The binding site on Legionella cytokinin riboside 5'-monophosphate phosphoribohydrolase mixes greasy side chains, charges and polar backbone across helices, strands and loops. A nanobody must cover the nonpolar surface while supplying partners for the polar groups it buries. All structures and affinity changes here come from computation, not measurement.

Target: MSETTYICVFLGAKEGKSPVYRSNARLLGLELAKQNCTLVYGGARNGLMGVLADAVLDAGGKAIGVMPTSLASELHHDQLTKLHVVESMQDRKALMSELADAFVFFPGGLGTFEELFEVWSAKKIGIHDKPLGFLNINGYYNHLFHFLRTCSEEHFITENQLQQVSIMDNPAELIKHTKEQIQQGVCEAIT

Starting nanobody: QVQLQESGGGLVQAGGSLRLSCAASGRTSDVLSVGWFRQAPGKEREFVATVVWLTGNTVYADFVKGRFTLSRDNAKNMVYLQMNSLKPEDTAVYYCGALETYPLRSDPEKYNYWGQGTQVTVSS

Co-folded model of the target and the binder:
Amino acid sequence: MSETTYICVFLGAKEGKSPVYRSNARLLGLELAKQNCTLVYGGARNGLMGVLADAVLDAGGKAIGVMPTSLASELHHDQLTKLHVVESMQDRKALMSELADAFVFFPGGLGTFEELFEVWSAKKIGIHDKPLGFLNINGYYNHLFHFLRTCSEEHFITENQLQQVSIMDNPAELIKHTKEQIQQGVCEAIT
Amino acid sequence: QVQLQESGGGLVQAGGSLRLSCAASGRTSDVLSVGWFRQAPGKEREFVATVVWLTGNTVYADFVKGRFTLSRDNAKNMVYLQMNSLKPEDTAVYYCGALETYPLRSDPEKYNYWGQGTQVTVSS
Repeated sequence: MSETTYICVFLGAKEGKSPVYRSNARLLGLELAKQNCTLVYGGARNGLMGVLADAVLDAGGKAIGVMPTSLASELHHDQLTKLHVVESMQDRKALMSELADAFVFFPGGLGTFEELFEVWSAKKIGIHDKPLGFLNINGYYNHLFHFLRTCSEEHFITENQLQQVSIMDNPAELIKHTKEQIQQGVCEAIT
Repeated sequence: QVQLQESGGGLVQAGGSLRLSCAASGRTSDVLSVGWFRQAPGKEREFVATVVWLTGNTVYADFVKGRFTLSRDNAKNMVYLQMNSLKPEDTAVYYCGALETYPLRSDPEKYNYWGQGTQVTVSS
């Protein structure tokens, strides 16, 4: 049975200043559908989240949202393949992580940073071995990458920890790379 | 500002192997990735492979088909291209290039710095 790959995308609740974020959220959604991936995301219909989910659904793909009860009644996307309503933001993050085969970090704000560092830190300590990838649209994360290099030079982050994430600029290439990483893990486990 | 020096080229029989090295020096802190390209006489410079400096993830051109492996040693500012199962059509000058603007590109026009190149000749 050909199985869909569940990709959790952390991304901004707002659209950002440049139209490039909106256009690349649409491209990411198209590529998820084309490459037989199911979107897992925060479940909102507004902002970049809505753009991404709409692009997936319009291309014939599947989108799964996870929202806390406090937000679901006003903000949820009403055409999702499935919506999980949970009690808390902590439960939201936990379920998104459980459902996902891999994580993609799209441009966003503080909530996106909290989420990406949480799943990265969990990988660092061995809680999971799922692929992690920055989608560096418009060079958005370049200053973060320079700071992470400083963190490594100052010995707060090891090179091994940095090697746990991938960095790509193109949605299609990141999804292809991510699926390859997932399949490499399955092949090594079998052989 | 960033200097790149290739080494390891030479003459090898078809089916053989070579290991190319690219040494980066100068102000390398702004380098996001290092790529390998090749250029045969009368042809355009062709993408071979790129590695992201910070994270080590790589992208290869389709013609590589698993024959080449790109790696890096951040402590020594070195990038290596291991070329196995070499074919006469792999004959070219191989260049390393460095990117500062984006972490990954296959278009040679986006690269900020280039080495002088190293000749690889594969005889039948």

Numbering is sequential along each chain rather than by an antibody scheme. The binder ends at residue 124, so higher numbers belong to the target. Each design is compared with the parent sequence, the best so far.

## Design 1

Q: Binder Leu32 (CDR1) grazes target Asn142 and His146, and Tyr102 (CDR3) grazes Asp169. What do L32N and Y102H do?

A: Predicted affinity is much lower, and no reliable pose emerges. Such faint original contacts do not explain the loss.

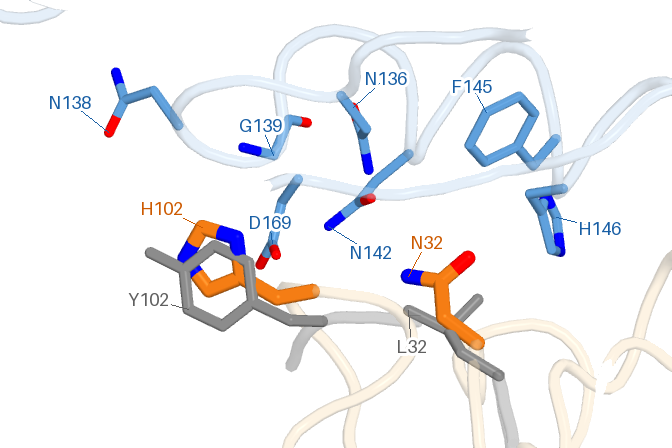
Y102H and L32N near Asn142, His146 and Asp169, with old side chains gray, new ones orange and target residues blue. The close-ups each come from a single predicted structure, whose polar contacts are dashed; the text follows the consensus of the predictions, so the two can differ.

## Design 2

Q: In CDR1, Val31 brushes target Arg149, against which Trp53 of CDR2 packs. How do V31D and W53R fare?

A: This is expected to be a much weaker binder, with no dependable pose. Arg53 may repel Arg149, though Asp31 could also contribute.

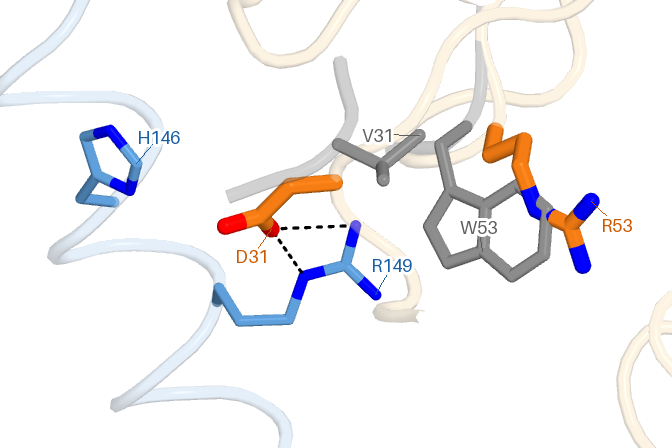
V31D and W53R near His146 and Arg149.

## Design 3

Q: What if the same two neighbors of Arg149 become V31Q and W53K?

A: Predicted affinity is again much lower and the pose uncertain. Both designs put a positive charge near Arg149, a plausible cause, but both also remove Val31.

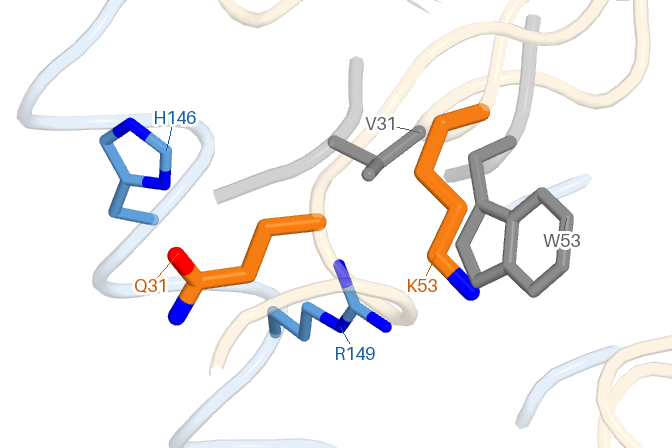
V31Q and W53K, laid onto the parent's pose, near His146 and Arg149.

## Design 4

Q: In CDR2, Leu54 nestles against target Phe145, Leu148, Arg149 and Leu162. Asn57 touches Ser166 and hydrogen-bonds to the Ile167 backbone. What follows from L54V and N57D?

A: A much weaker binder is expected, without a convincing pose. Valine may be too short for the greasy patch, or aspartate may suit the strand edge poorly.

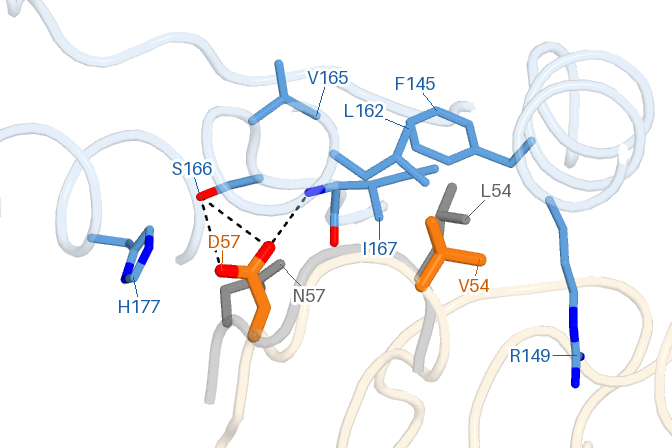
L54V and N57D near Phe145, Leu162, Ser166 and Ile167.

## Design 5

Q: Asn57 bonds to the target's strand, and Arg105 (CDR3) forms a salt bridge with Asp169. What about N57Q with R105S?

A: Predicted affinity is lower. Gln57 keeps asparagine's contacts, but Ser105 finds no lasting partner, making the lost salt bridge the likelier cause. Val52 also leaves Ile167, while Leu32 settles against Asn142.

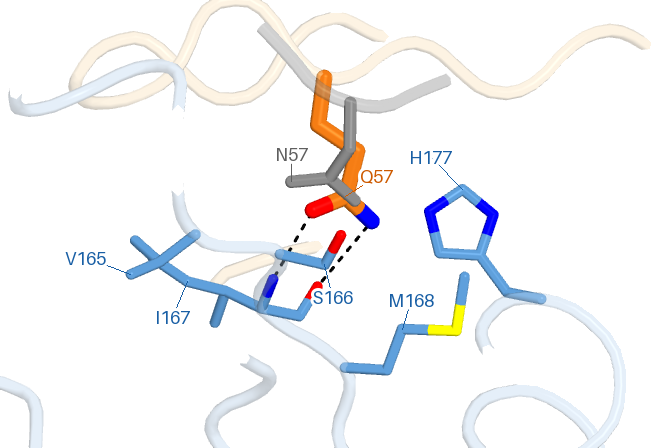
N57Q beside Ser166 and Ile167.

## Design 6

Q: Asp30 (CDR1) skims target His146, and the backbone of Thr101 (CDR3) hydrogen-bonds to Asn142. Do D30S and T101N matter?

A: Predicted affinity is essentially unchanged. Ser30 and Asn101 only skim those partners, suggesting that neither position contributes much in this pose.

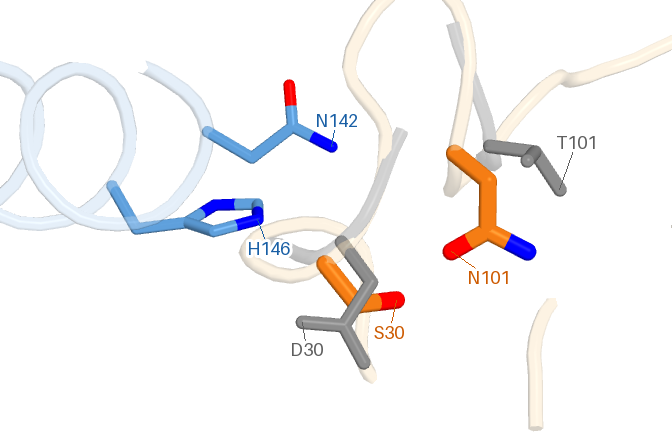
T101N and D30S near Asn142 and His146.

## Design 7

Q: Leu32 lightly touches target Asn142 and His146, while Pro103 (CDR3) rests on Ile167 and Asp169. What do L32N and P103V bring?

A: This is expected to be a stronger binder, and it becomes the parent sequence. The pose shifts: Asn32 hydrogen-bonds to Arg149, and Val103 lies against Met168 and Asp169. Tyr102 gains backbone bonds to Asn136 and Asn142, while Thr28 and Thr101 lose theirs to the target.

Removing proline may let CDR3 settle differently, though neither substitution is tested alone. L32N also appeared in design 1, so its partner substitution evidently matters.

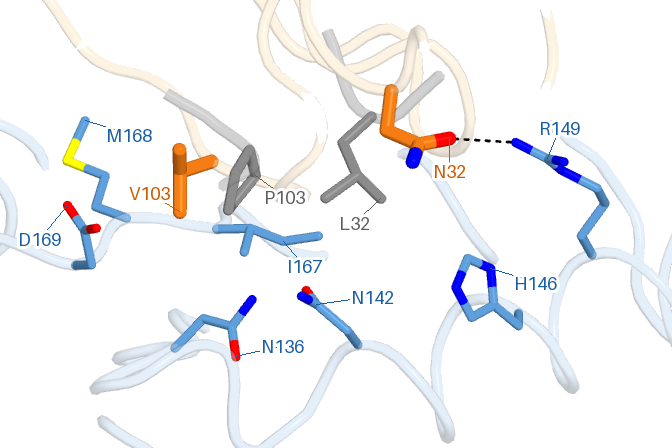
P103V and L32N near Arg149, Met168 and Asp169.

## Design 8

Q: Thr55 (CDR2) now touches target Leu162. Tyr102 lies against Asn142, Phe145, His146 and Ile167, its hydroxyl bonding to His146 and Arg149. How do T55S and Y102E fare?

A: Predicted affinity is far lower, and no trustworthy pose is found. Glutamate probably cannot replace a ring on this partly nonpolar surface, even with Arg149 nearby. Losing the Thr55 methyl may add to the cost.

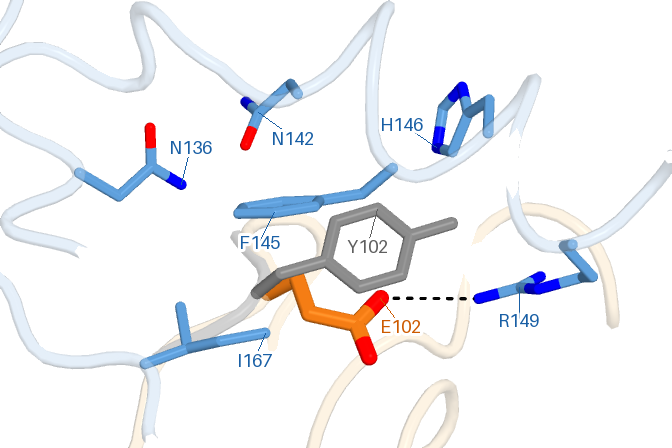
Y102E among Asn142, Phe145, His146, Arg149 and Ile167.

## Design 9

Q: In this pose Asn57 hydrogen-bonds to the target's Gln163 backbone, and Tyr102 uses both ring and hydroxyl. What happens with N57L and Y102F?

A: A weaker binder is expected. Phe102 preserves the packing and backbone bonds but cannot bond to His146 or Arg149, and Leu57 merely rests on Ser166. Lost hydrogen bonds at either position could be responsible.

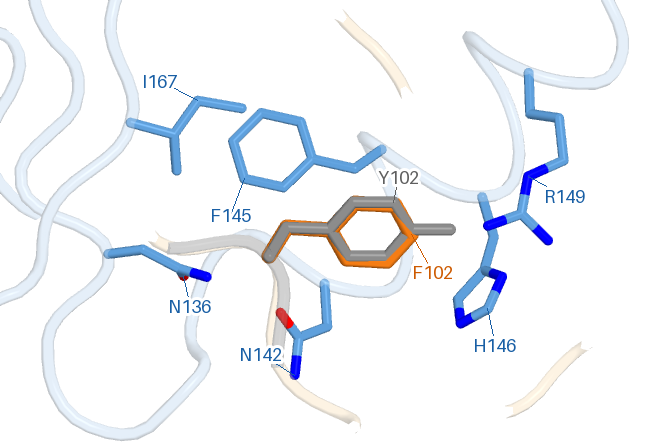
Y102F among Phe145, His146, Arg149 and Ile167.

## Design 10

Q: With Asn57 on Gln163 and Tyr102 against Phe145 and its neighbors, what do N57Q and Y102R do?

A: Predicted affinity is much lower. The pose moves, leaving Arg102 just grazing Asp169, and binder Leu104 and Ser106 lose their bonds to Ile167 and Glu173. Gln57 still finds the Ile167 backbone, so losing tyrosine is the likelier cause.

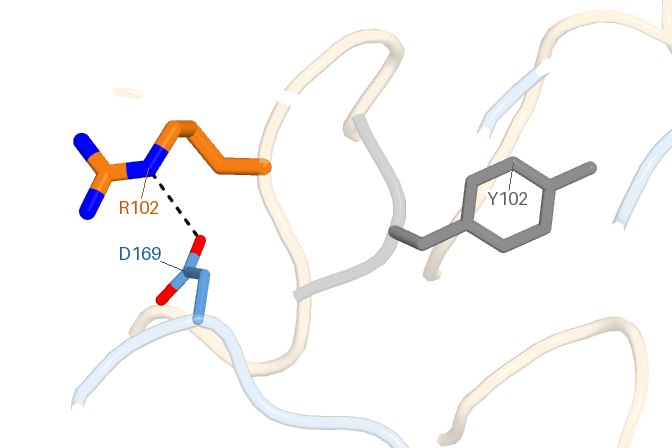
Y102R near Asp169, with the old binder laid onto the new pose.

## Design 11

Q: Trp53 now has no persistent target contact, and Ser106 (CDR3) hydrogen-bonds to Glu173. What comes of W53T and S106K?

A: Predicted affinity is higher, and both substitutions enter the parent sequence. Lys106 forms a salt bridge with Glu173, while Thr53 stays clear of the target. The charge pair plausibly explains the gain, which comes despite Leu54 slipping off Leu148.

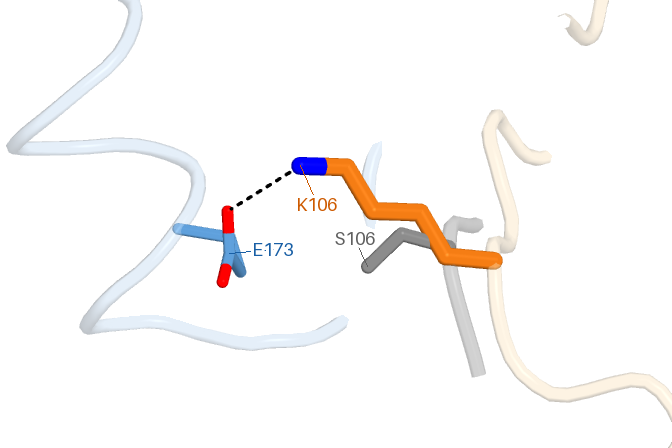
S106K beside Glu173.

## Design 12

Q: Ser29 (CDR1) brushes target Arg149, and Thr55 leans on Leu162. How do S29L and T55A compare?

A: This is expected to be a weaker binder. The Leu29 backbone bonds to Arg149, Ala55 moves onto Ser166 and Ile167, and Asn57 switches from Gln163 to Ile167. Tyr102 loses bonds to Asn142 and Arg149, which may outweigh the new contacts.

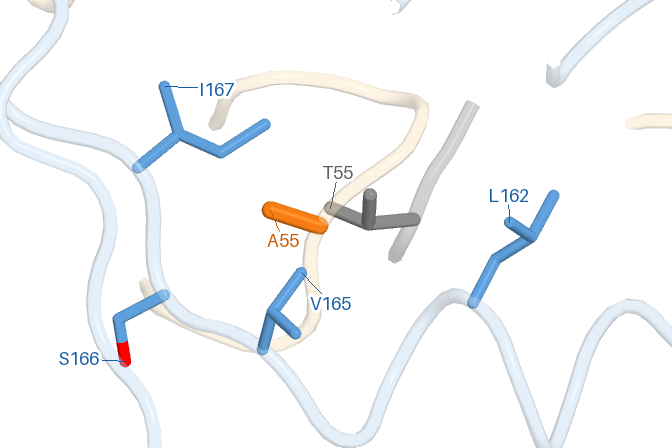
T55A near Leu162, Ser166 and Ile167.

## Design 13

Q: Asn32 hydrogen-bonds to target Arg149, and Thr101 sits against Asn142. What is the effect of N32F and T101N?

A: Predicted affinity is far lower. Phe32 packs against His146 but gives up the Arg149 bond, while Asn101 bonds to Asn142. T101N seemed tolerated in design 6, albeit in the earlier pose, so the bulky, nonpolar Phe32 is the main suspect.

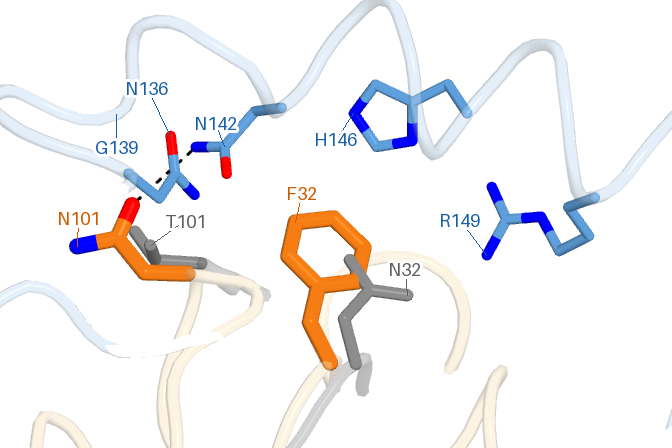
T101N and N32F near Asn142, His146 and Arg149.

## Design 14

Q: Asn57 hydrogen-bonds to the target backbone at Gln163 and Val165. Leu104 (CDR3) touches Met168 and pairs backbone to backbone with Ile167. What do N57T and L104V do?

A: A stronger binder is expected, and the parent sequence takes both substitutions. Thr57 bonds to the Ile167 backbone and packs against Ser166 and Met168. Val104 keeps Met168 but loses the backbone pairing, and Tyr102 loses its backbone bond to Asn142.

Leu54 regains Leu148, and Thr55 adds Val165 and Ile167. Closer CDR2 packing may account for the gain.

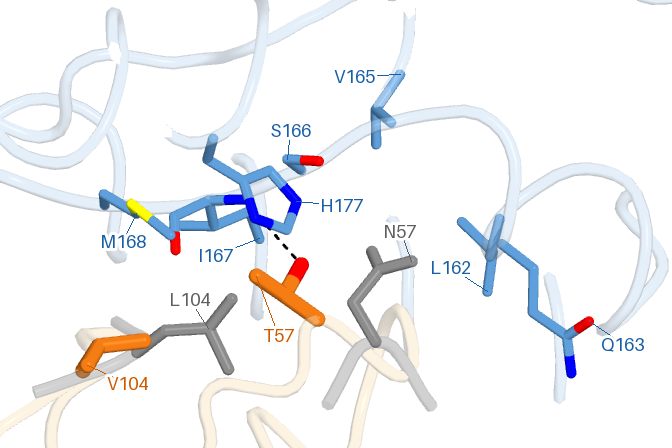
N57T and L104V near Ser166, Ile167 and Met168.

## Design 15

Q: Val52 (CDR2) rests on target Ile167, while Tyr102 packs against Phe145 and its neighbors and bonds to Asn136, His146 and Arg149. What about V52T and Y102I?

A: Predicted affinity is much lower. The more polar Thr52 hardly reaches Ile167. Ile102 still touches Phe145, His146 and Ile167 but makes none of tyrosine's hydrogen bonds, suggesting that nonpolar bulk alone is insufficient. A new salt bridge from binder Asp62 to Lys176 does not compensate.

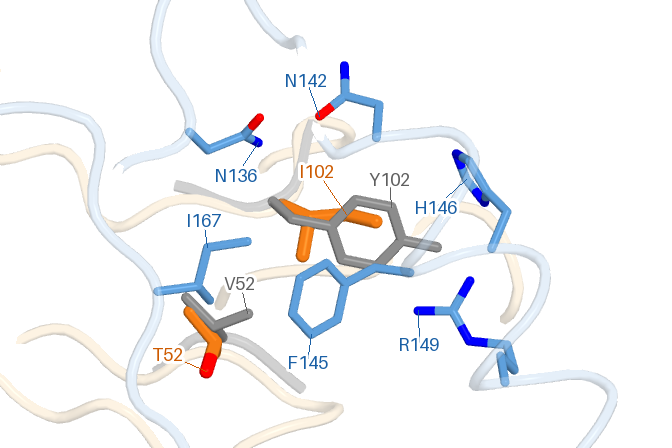
Y102I and V52T near Phe145, His146, Arg149 and Ile167.

## Design 16

Q: Thr57 contacts target Ser166, Ile167 and Met168, and Lys106 pairs with Glu173. What happens on reverting them through T57N and K106S?

A: This is expected to be a weaker binder. Asn57 keeps the Ile167 bond but misses Met168, and Ser106 only grazes Glu173. Tyr102 and Val104 recover backbone bonds, apparently too little to replace the lost packing and salt bridge.

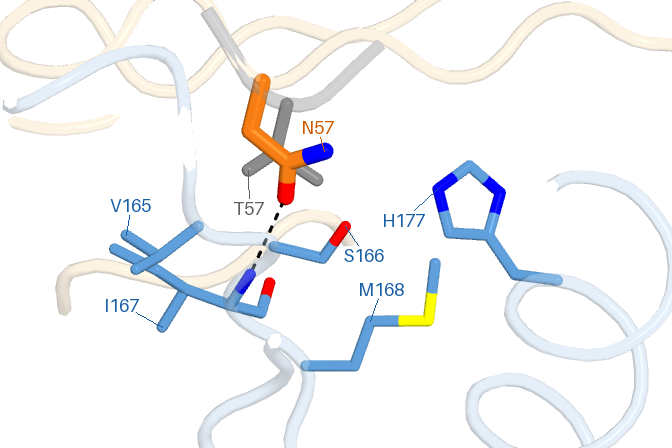
T57N beside Ser166, Ile167 and Met168.

## What this target wants

Design 14 is the best overall, carrying L32N, W53T, N57T, P103V, L104V and S106K. Its modelled interface is confident, and its predicted affinity is much higher than that of the starting nanobody.

Final sequence: QVQLQESGGGLVQAGGSLRLSCAASGRTSDVNSVGWFRQAPGKEREFVATVVTLTGTTVYADFVKGRFTLSRDNAKNMVYLQMNSLKPEDTAVYYCGALETYVVRKDPEKYNYWGQGTQVTVSS

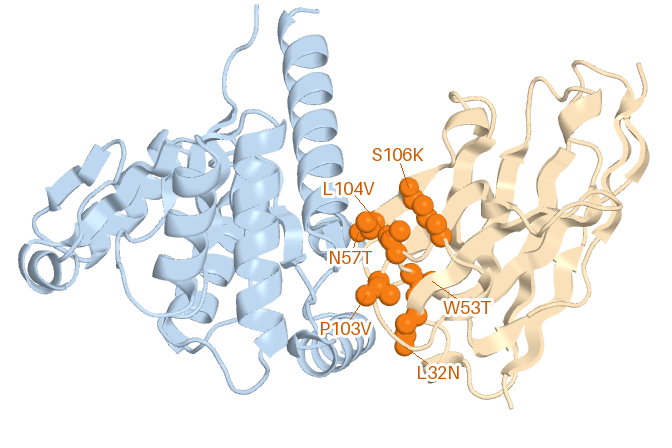
The final complex, with target pale blue, binder pale orange and side chains that differ from the start as orange spheres.

Substitutions came in pairs, so individual preferences are inferences. The predictions favor tyrosine at binder position 102, its ring against target Phe145 and Ile167 and its hydroxyl toward His146 and Arg149. They also favor a small hydrogen-bonding residue, Asn32, beside Arg149.

In CDR2, they favor nonpolar coverage: Leu54 on Phe145, Leu148 and Leu162, with Val52 and Thr55 on Ile167. Thr57 combines packing with a bond to the strand backbone. In CDR3, valines at 103 and 104 lie against Asp169 and Met168. Positive side chains meet the target's acids, Arg105 with Asp169, Lys106 with Glu173 and framework Arg72 with Glu159.

The predictions argue against replacing Tyr102, shortening Leu54 or Thr55, placing a bulky ring at 32, or removing the charges at 105 and 106. Positive charge at 53, near Arg149, also looks unfavorable, at least in the starting pose.